Nanobody variants against an Erwiniaceae barstar domain protein

The target was a barstar (barnase inhibitor) domain-containing protein from Erwiniaceae.

Target sequence: MLEMHFDFSILNSRMAFYRSFAEQSGAGEHFGANLDALWDVLTGELALPARLWLYHLPPRAERGELAAIIALLEEAACELDGELILQPA

Starting nanobody, numbered sequentially along the chain: EVQLVESGGGLVQPGGSLTLSCAASGFISDALLMAWYRQAPGKKRELVAGILRRGLTLYMDSVKGRFTISRDNAKNSVYLQMNSLRAEDTAVYYCAADLSEGFEEVTYWGQGTLVTVSS

Computed backbone of the complex, before any changes:
């Protein structure tokens, strides 16, 4: 099972998230670092099953520019019906 | 430069409905995300709904089934249909557009439109 770890106490921008995601997912240097690219990797390229550990996940009102990314992760997990698991920690 | 203008806010009773509109200057078909955020007094702005360039819609859990985001590229507009409104939906609602400008994602914000749900 692929496991990726995202600590939102240190990931404070979309770019920081995209860099960490590219590193851990195996998407590499061709990752487009935008929401469309993130969706494409999650639903088409990621080695499934996968578990994403979400450390220090902010409350909805404190997510700032990461809100759209987190919402996209939630939607991908729903679409993939258990093959992508979001694990709060 | 992109400009976003919201409209459709107002006072409505609980259980009521409103449609918010966001008119854009130019090219929202190129936007990576069009979204509605809201900010209640004394709170920070939060994502309510979004629609990606490819048409995928995103919603916060508390509005799923009640709110519907849509876009009309021909009218260069984005809409938020809000049904079954509750007091906790009271906030200023902001339209936002995320565009790729060079190697950066840039967010443009509208001025906001006030929605008040009160009996």
């Amino acid at each position: 099972m692929l496991e990726m770890h995202f600590d939102f106490s240190i990931l404070n921008s979309r770019m920081a998230f995209y860099r960490s995601f590219a590193e851990q997912s195996g998407a590499g240097e061709h990752f487009g670092a935008n929401l469309d690219a993130l969706w494409d990797v999650l639903t088409g390229e990621l080695a499934l099953p996968a578990r994403l550990w979400l450390y220090h996940l902010p409350p909805r009102a404190e997510r700032g520019e990461l809100a759209a990314i987190i919402a996209l992760l939630e939607e991908a997990a729903c679409e993939l019906d258990g093959e992508l698991i979001l694990q709060p920690a | 430069e992109v400009q976003l203008v919201e409209s459709g806010g107002g006072l409505v009773q609980p259980g009521g409905s409103l449609t918010l509109s966001c008119a854009a200057s130019g090219f929202i078909s190129d936007a990576l995300l069009m979204a509605w955020y809201r900010q209640a007094p004394g709170k920070k702005r939060e994502l309510v709904a979004g629609i990606l360039r490819r048409g995928l819609t995103l919603y916060m859990d508390s509005v799923k089934g009640r709110f519907t985001i849509s876009r009309d590229n021909a009218k260069n507009s984005v809409y938020l249909q809000m049904n079954s409104l509750r007091a906790e939906d009271t906030a200023v609602y902001y339209c936002a557009a995320d565009l790729s400008e060079g190697f950066e994602e840039v967010t443009y914000w509208g001025q906001g439109t006030l929605v008040t749900v009160s009996s």

All structures were predicted, and every binding outcome was computed from them rather than measured.

In round 1, R54→D in the binder's CDR2 left predicted binding about the same. R54 had formed salt bridges with target D36 and D40 and rested against target W39, whereas aspartate only grazed W39. New hydrogen bonds to target R14, from binder T107 and the backbone of binder E105, may have offset the loss. The starting design remained the current lead.

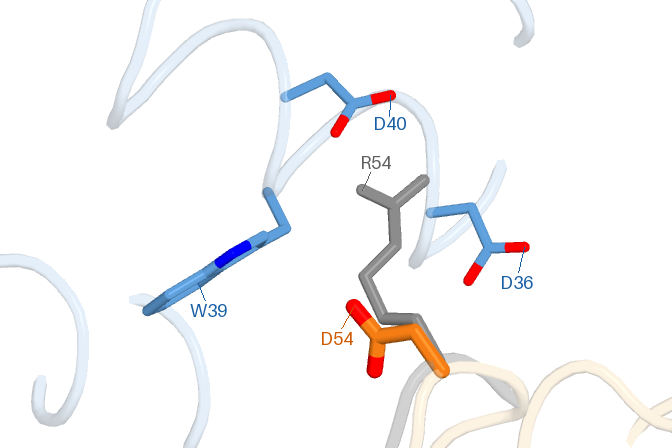
R54→D beside target D36, W39 and D40, with the old side chain in gray, the new one in orange and target residues in blue. Here and below, any dashes link polar atoms that lie close in one sampled model; the text counts only contacts that most of the models share.

Round 2 tried R54→F, which also made little difference to predicted binding and was not kept. The ring lay against target D36 and W39 but could form neither salt bridge, suggesting that a positive charge here was dispensable.

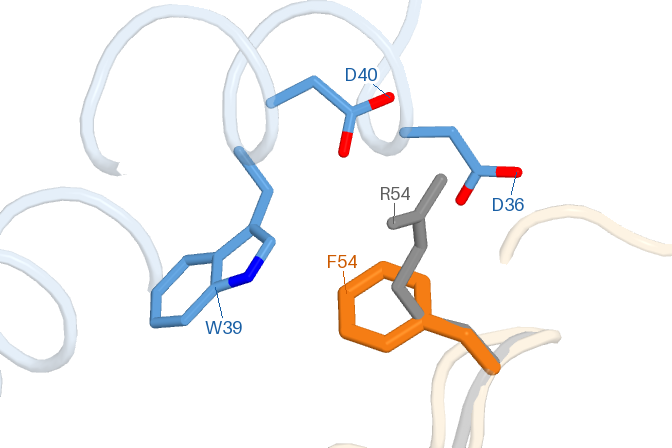
R54→F with target D36, W39 and D40.

In round 3, S100→I in CDR3 was predicted to boost binding. Serine had made no consistent contact with the target, while isoleucine packed against N34 in a target loop. The larger, nonpolar side chain probably covered surface that serine had left open. This variant became the current lead.

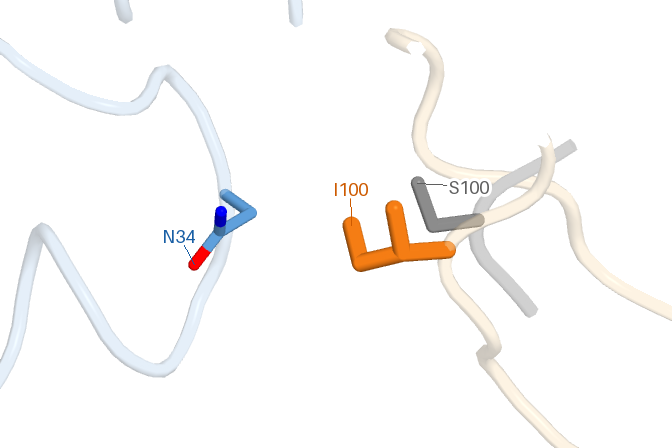
S100→I with target N34.

Round 4, L56→T in CDR2, gave a far poorer predicted binder and was dropped. Leucine had touched both W39 and E75 on the target's helices. Threonine stayed against E75 and hydrogen-bonded to it but lost W39, so the new polar bond was apparently a poor exchange for nonpolar contact with the tryptophan.

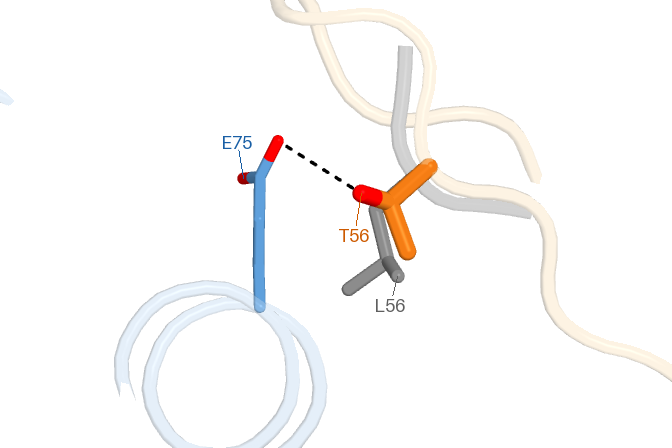
L56→T near target E75, with the old binder laid onto the new pose.

Round 5 introduced T57→R in CDR2, and predicted binding hardly moved. Both side chains only brushed target E75, so the added charge found no salt bridge. Binder R54 picked up contact with target W39, but the current lead stayed as it was.

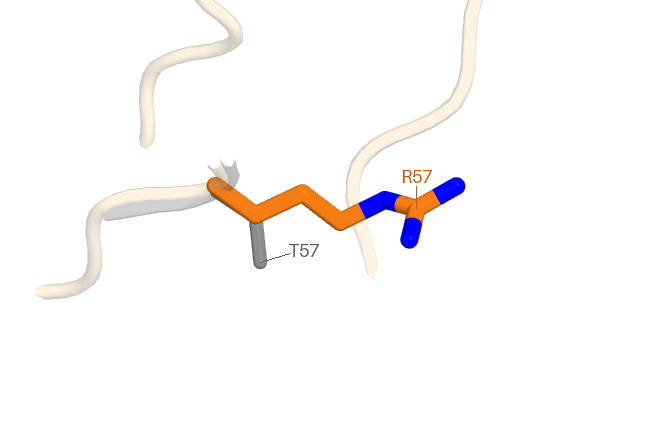
T57→R, with no target residue close enough to be drawn.

Round 6 combined CDR2 and CDR3 mutations in R54→Y/D98→S, which was predicted to diminish binding sharply. In the current lead, R54 formed a salt bridge with target D40, and D98 another with target R14. The variant could not be placed reliably on the target and was discarded. The earlier tolerance at position 54 cast suspicion on D98→S, though that mutation was not tested alone.

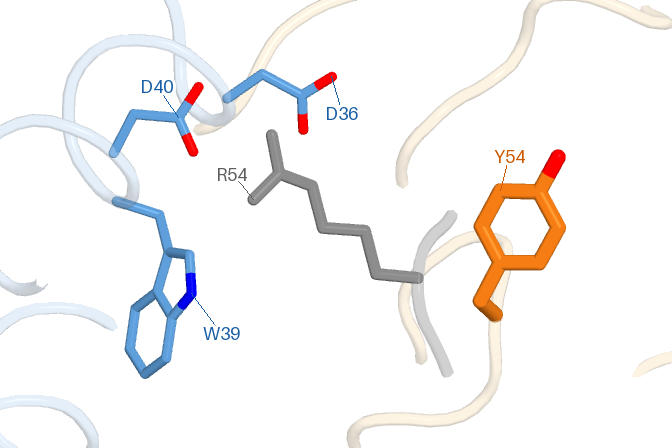
R54→Y with target D36, W39 and D40, the variant laid onto the earlier design's pose.

With R54→N in round 7, predicted binding was level with the current lead. The salt bridge to target D40 gave way to a glancing touch on target W39, again suggesting that the bridge added little. The variant was set aside.

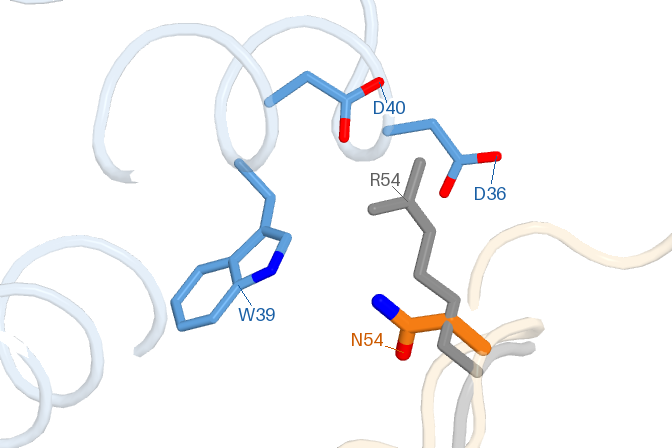
R54→N with target D36, W39 and D40.

Round 8, L56→I/T107→W, produced a poorer predicted binder and was not carried forward. I56 kept contact with target W39 but lost target E75. In CDR3, W107 pressed against target R14, which threonine had scarcely reached. Meanwhile binder D98 lost its salt bridge to R14, and binder E105 lost its hydrogen bond and packing with target Y18. The bulky ring may have disturbed this polar cluster, but the effects of the two mutations could not be separated.

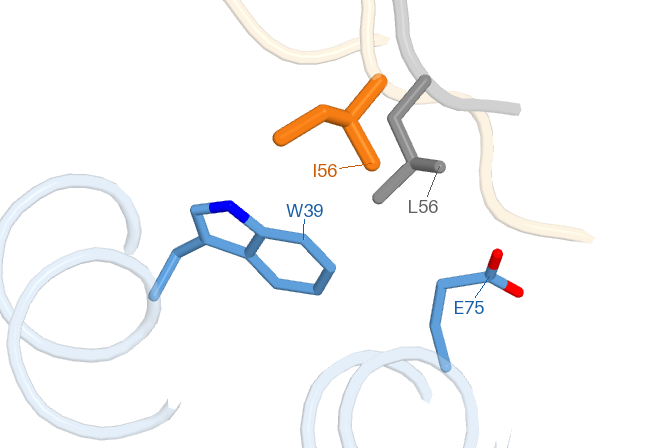
L56→I with target W39 and E75.

Round 9, R54→N/F103→G, yielded a better predicted binder, which became the current lead. N54 again gave up the bridge to target D40 and only skimmed target W39. Because that mutation alone had been neutral, the gain appeared to depend on F103→G in CDR3. Neither phenylalanine nor glycine there touched the target consistently, so the contacts did not explain it.

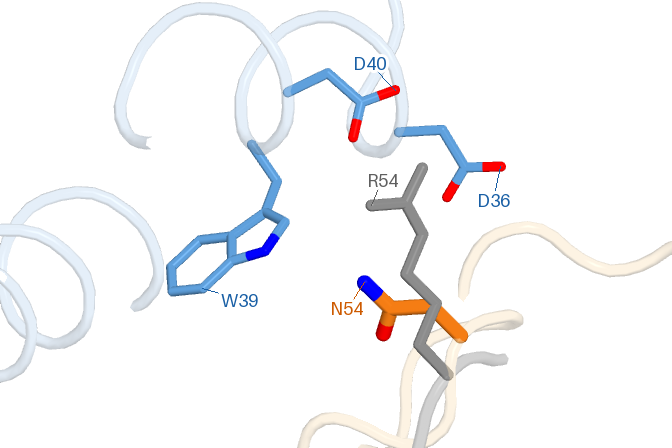
R54→N, one of the paired mutations, near target D36, W39 and D40.

In round 10, L56→V/T57→R was predicted to boost binding, and both mutations joined the current lead. V56 held on to target W39 while giving up target E75, which R57 only brushed. Binder L52 also gained contact with W39, so the smaller valine may have let CDR2 settle around the tryptophan. T57→R had been neutral in an earlier lead, but valine was never tried alone, and the credit belonged to the pair.

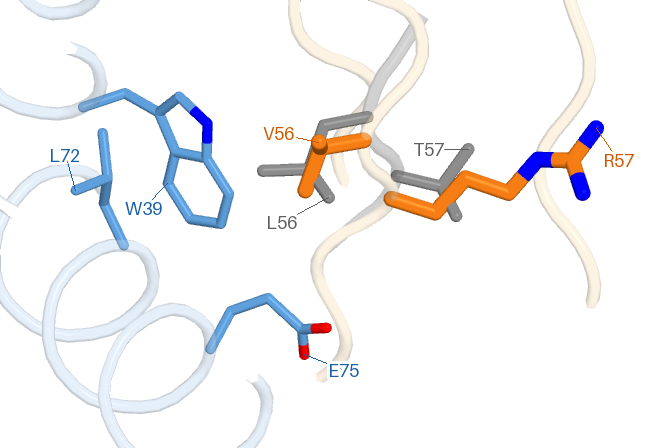
L56→V/T57→R with target W39, L72 and E75.

Round 11 lengthened a CDR3 side chain with D98→E and gave a much poorer predicted binder, which was rejected. The salt bridge to target R14 survived, but binder L52 lost target W39, and binder D61 came close to the similarly charged target E74. Accommodating the extra methylene may have shifted the binder, with costs elsewhere on the interface.

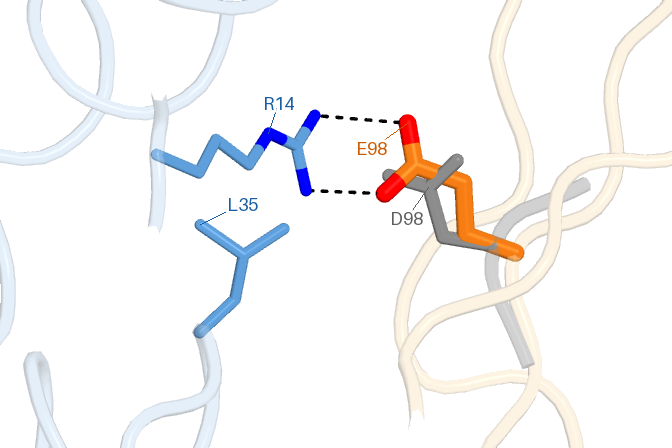
D98→E with target R14 and L35.

L58→I in CDR2, the mutation in round 12, was predicted to diminish binding and was not kept. Both isomers lay against A71, L72 and E75 on a target helix, so the contacts offered no clear cause. Isoleucine branches nearer the backbone and perhaps fitted that surface less well.

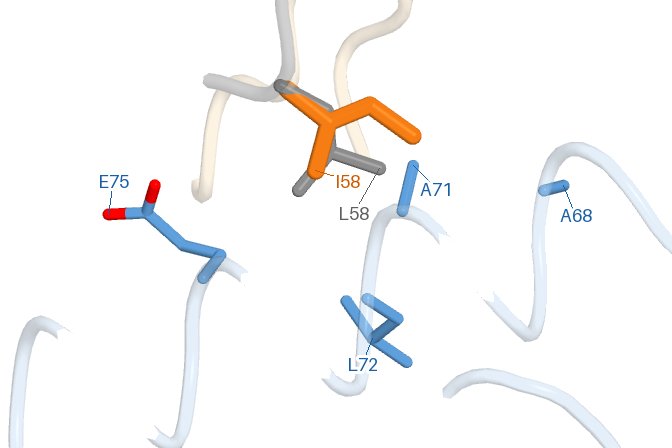
L58→I with target A68, A71, L72 and E75.

In round 13, L58→H/E105→S made a far poorer predicted binder, leaving the current lead in place. L58 had covered target A71, L72 and E75. E105, in CDR3, had formed a salt bridge with target R14, hydrogen-bonded to target Y18 and the backbone of target L35, and packed against Y18 and N34. No dependable pose emerged for the variant. A more polar residue on the helix or a short, uncharged one in the polar cluster could each have been responsible.

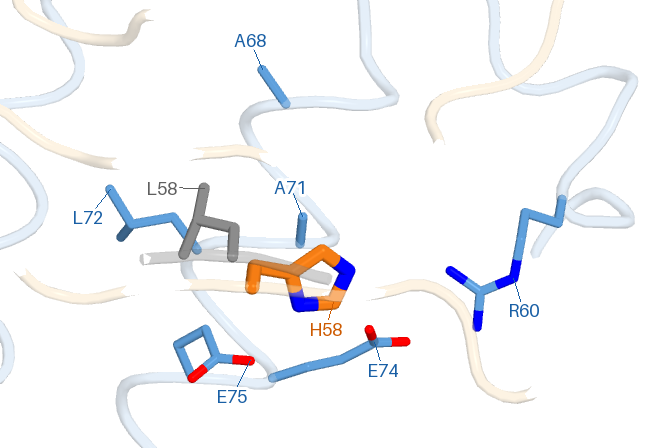
L58→H with target R60, A68, A71, L72, E74 and E75.

Round 14 paired CDR1 and CDR2 mutations in L32→T/N54→W, which was predicted to diminish binding. L32 had spanned target N34 and D36, while threonine reached only D36. W54 merely traded a faint contact with target W39 for one with D36. Losing the packing on N34 was a plausible cause, though not an isolated one, and neither mutation was retained.

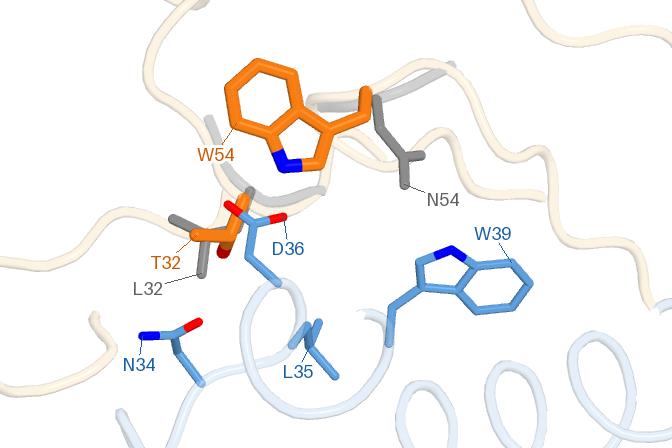
L32→T/N54→W with target N34, L35, D36 and W39.

N54→D/E105→V, in round 15, was predicted to diminish binding greatly and was dropped. The binder took a different pose, with D54 forming a salt bridge to target R60. V105 sat among target L35, D36, W39 and L72, its backbone hydrogen-bonded to D36. These contacts apparently could not replace the original arrangement, which E105 may have helped hold in place.

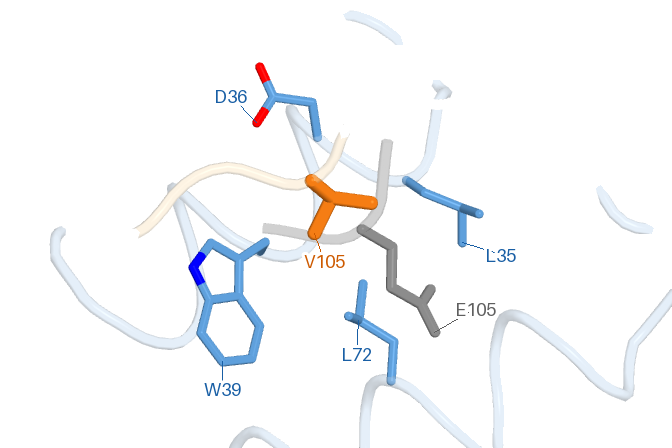
E105→V with target L35, D36, W39 and L72, the old binder laid onto the new pose.

Round 16 tried L32→W, a much poorer predicted binder than the current lead. Tryptophan still touched target N34 and D36, but binder L52 lost target W39, and binder E105 lost its hydrogen bond and packing with target Y18. The large ring probably pushed other parts of the interface out of register.

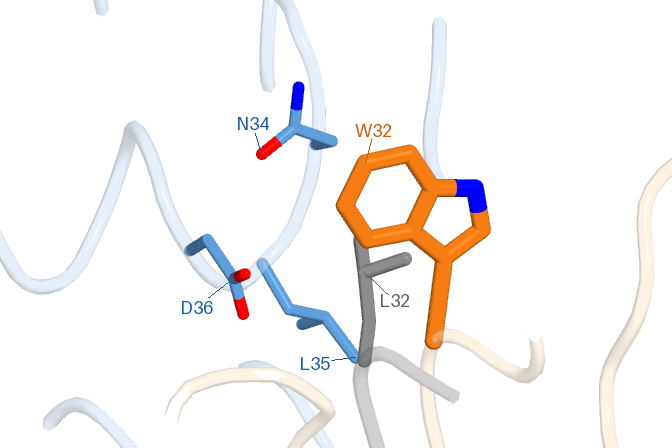
L32→W with target N34, L35 and D36.

The best design overall came from round 10. It carried R54→N/L56→V/T57→R/S100→I/F103→G and was a far better predicted binder than the start, with a confidently modelled interface.

Final sequence: EVQLVESGGGLVQPGGSLTLSCAASGFISDALLMAWYRQAPGKKRELVAGILRNGVRLYMDSVKGRFTISRDNAKNSVYLQMNSLRAEDTAVYYCAADLIEGGEEVTYWGQGTLVTVSS

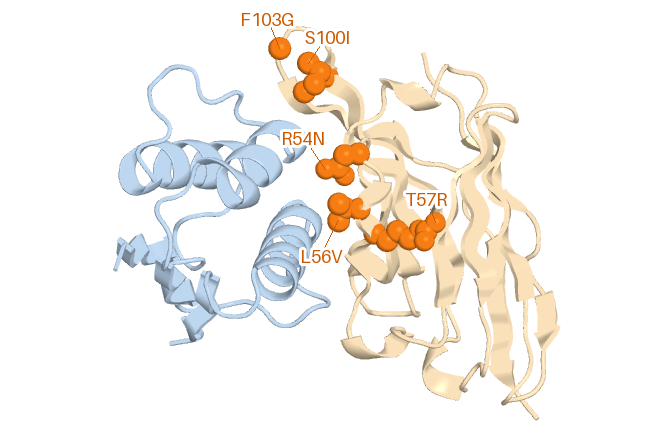
The final complex, with the target in pale blue, the binder in pale orange and side chains that differ from the start as orange spheres.

For this target, the predictions favored an acidic CDR3 together with closely fitted aliphatic side chains. On the polar side, that meant aspartate at binder position 98 and glutamate at 105, both paired with target R14, with E105 also engaging target Y18, N34 and the L35 backbone. On the nonpolar side, it meant binder L52 and V56 on target W39, binder L58 along target A71, L72 and E75, and binder L32 and I100 on target N34. Binder R53 paired with target D36, binder L33 met target L35, and framework residues E46, L47 and M60 rested on target R60 or A67, though these positions, like L52, were never varied.

Binder position 54 accepted varied chemistry, and glycine was favored over phenylalanine at 103 without a steady contact. The predictions argued against tryptophan at 32, polar threonine at 56 and variants lacking either of the acids at 98 and 105. Even D98→E and L58→I were disfavored, suggesting that side-chain length and shape mattered along with charge and polarity.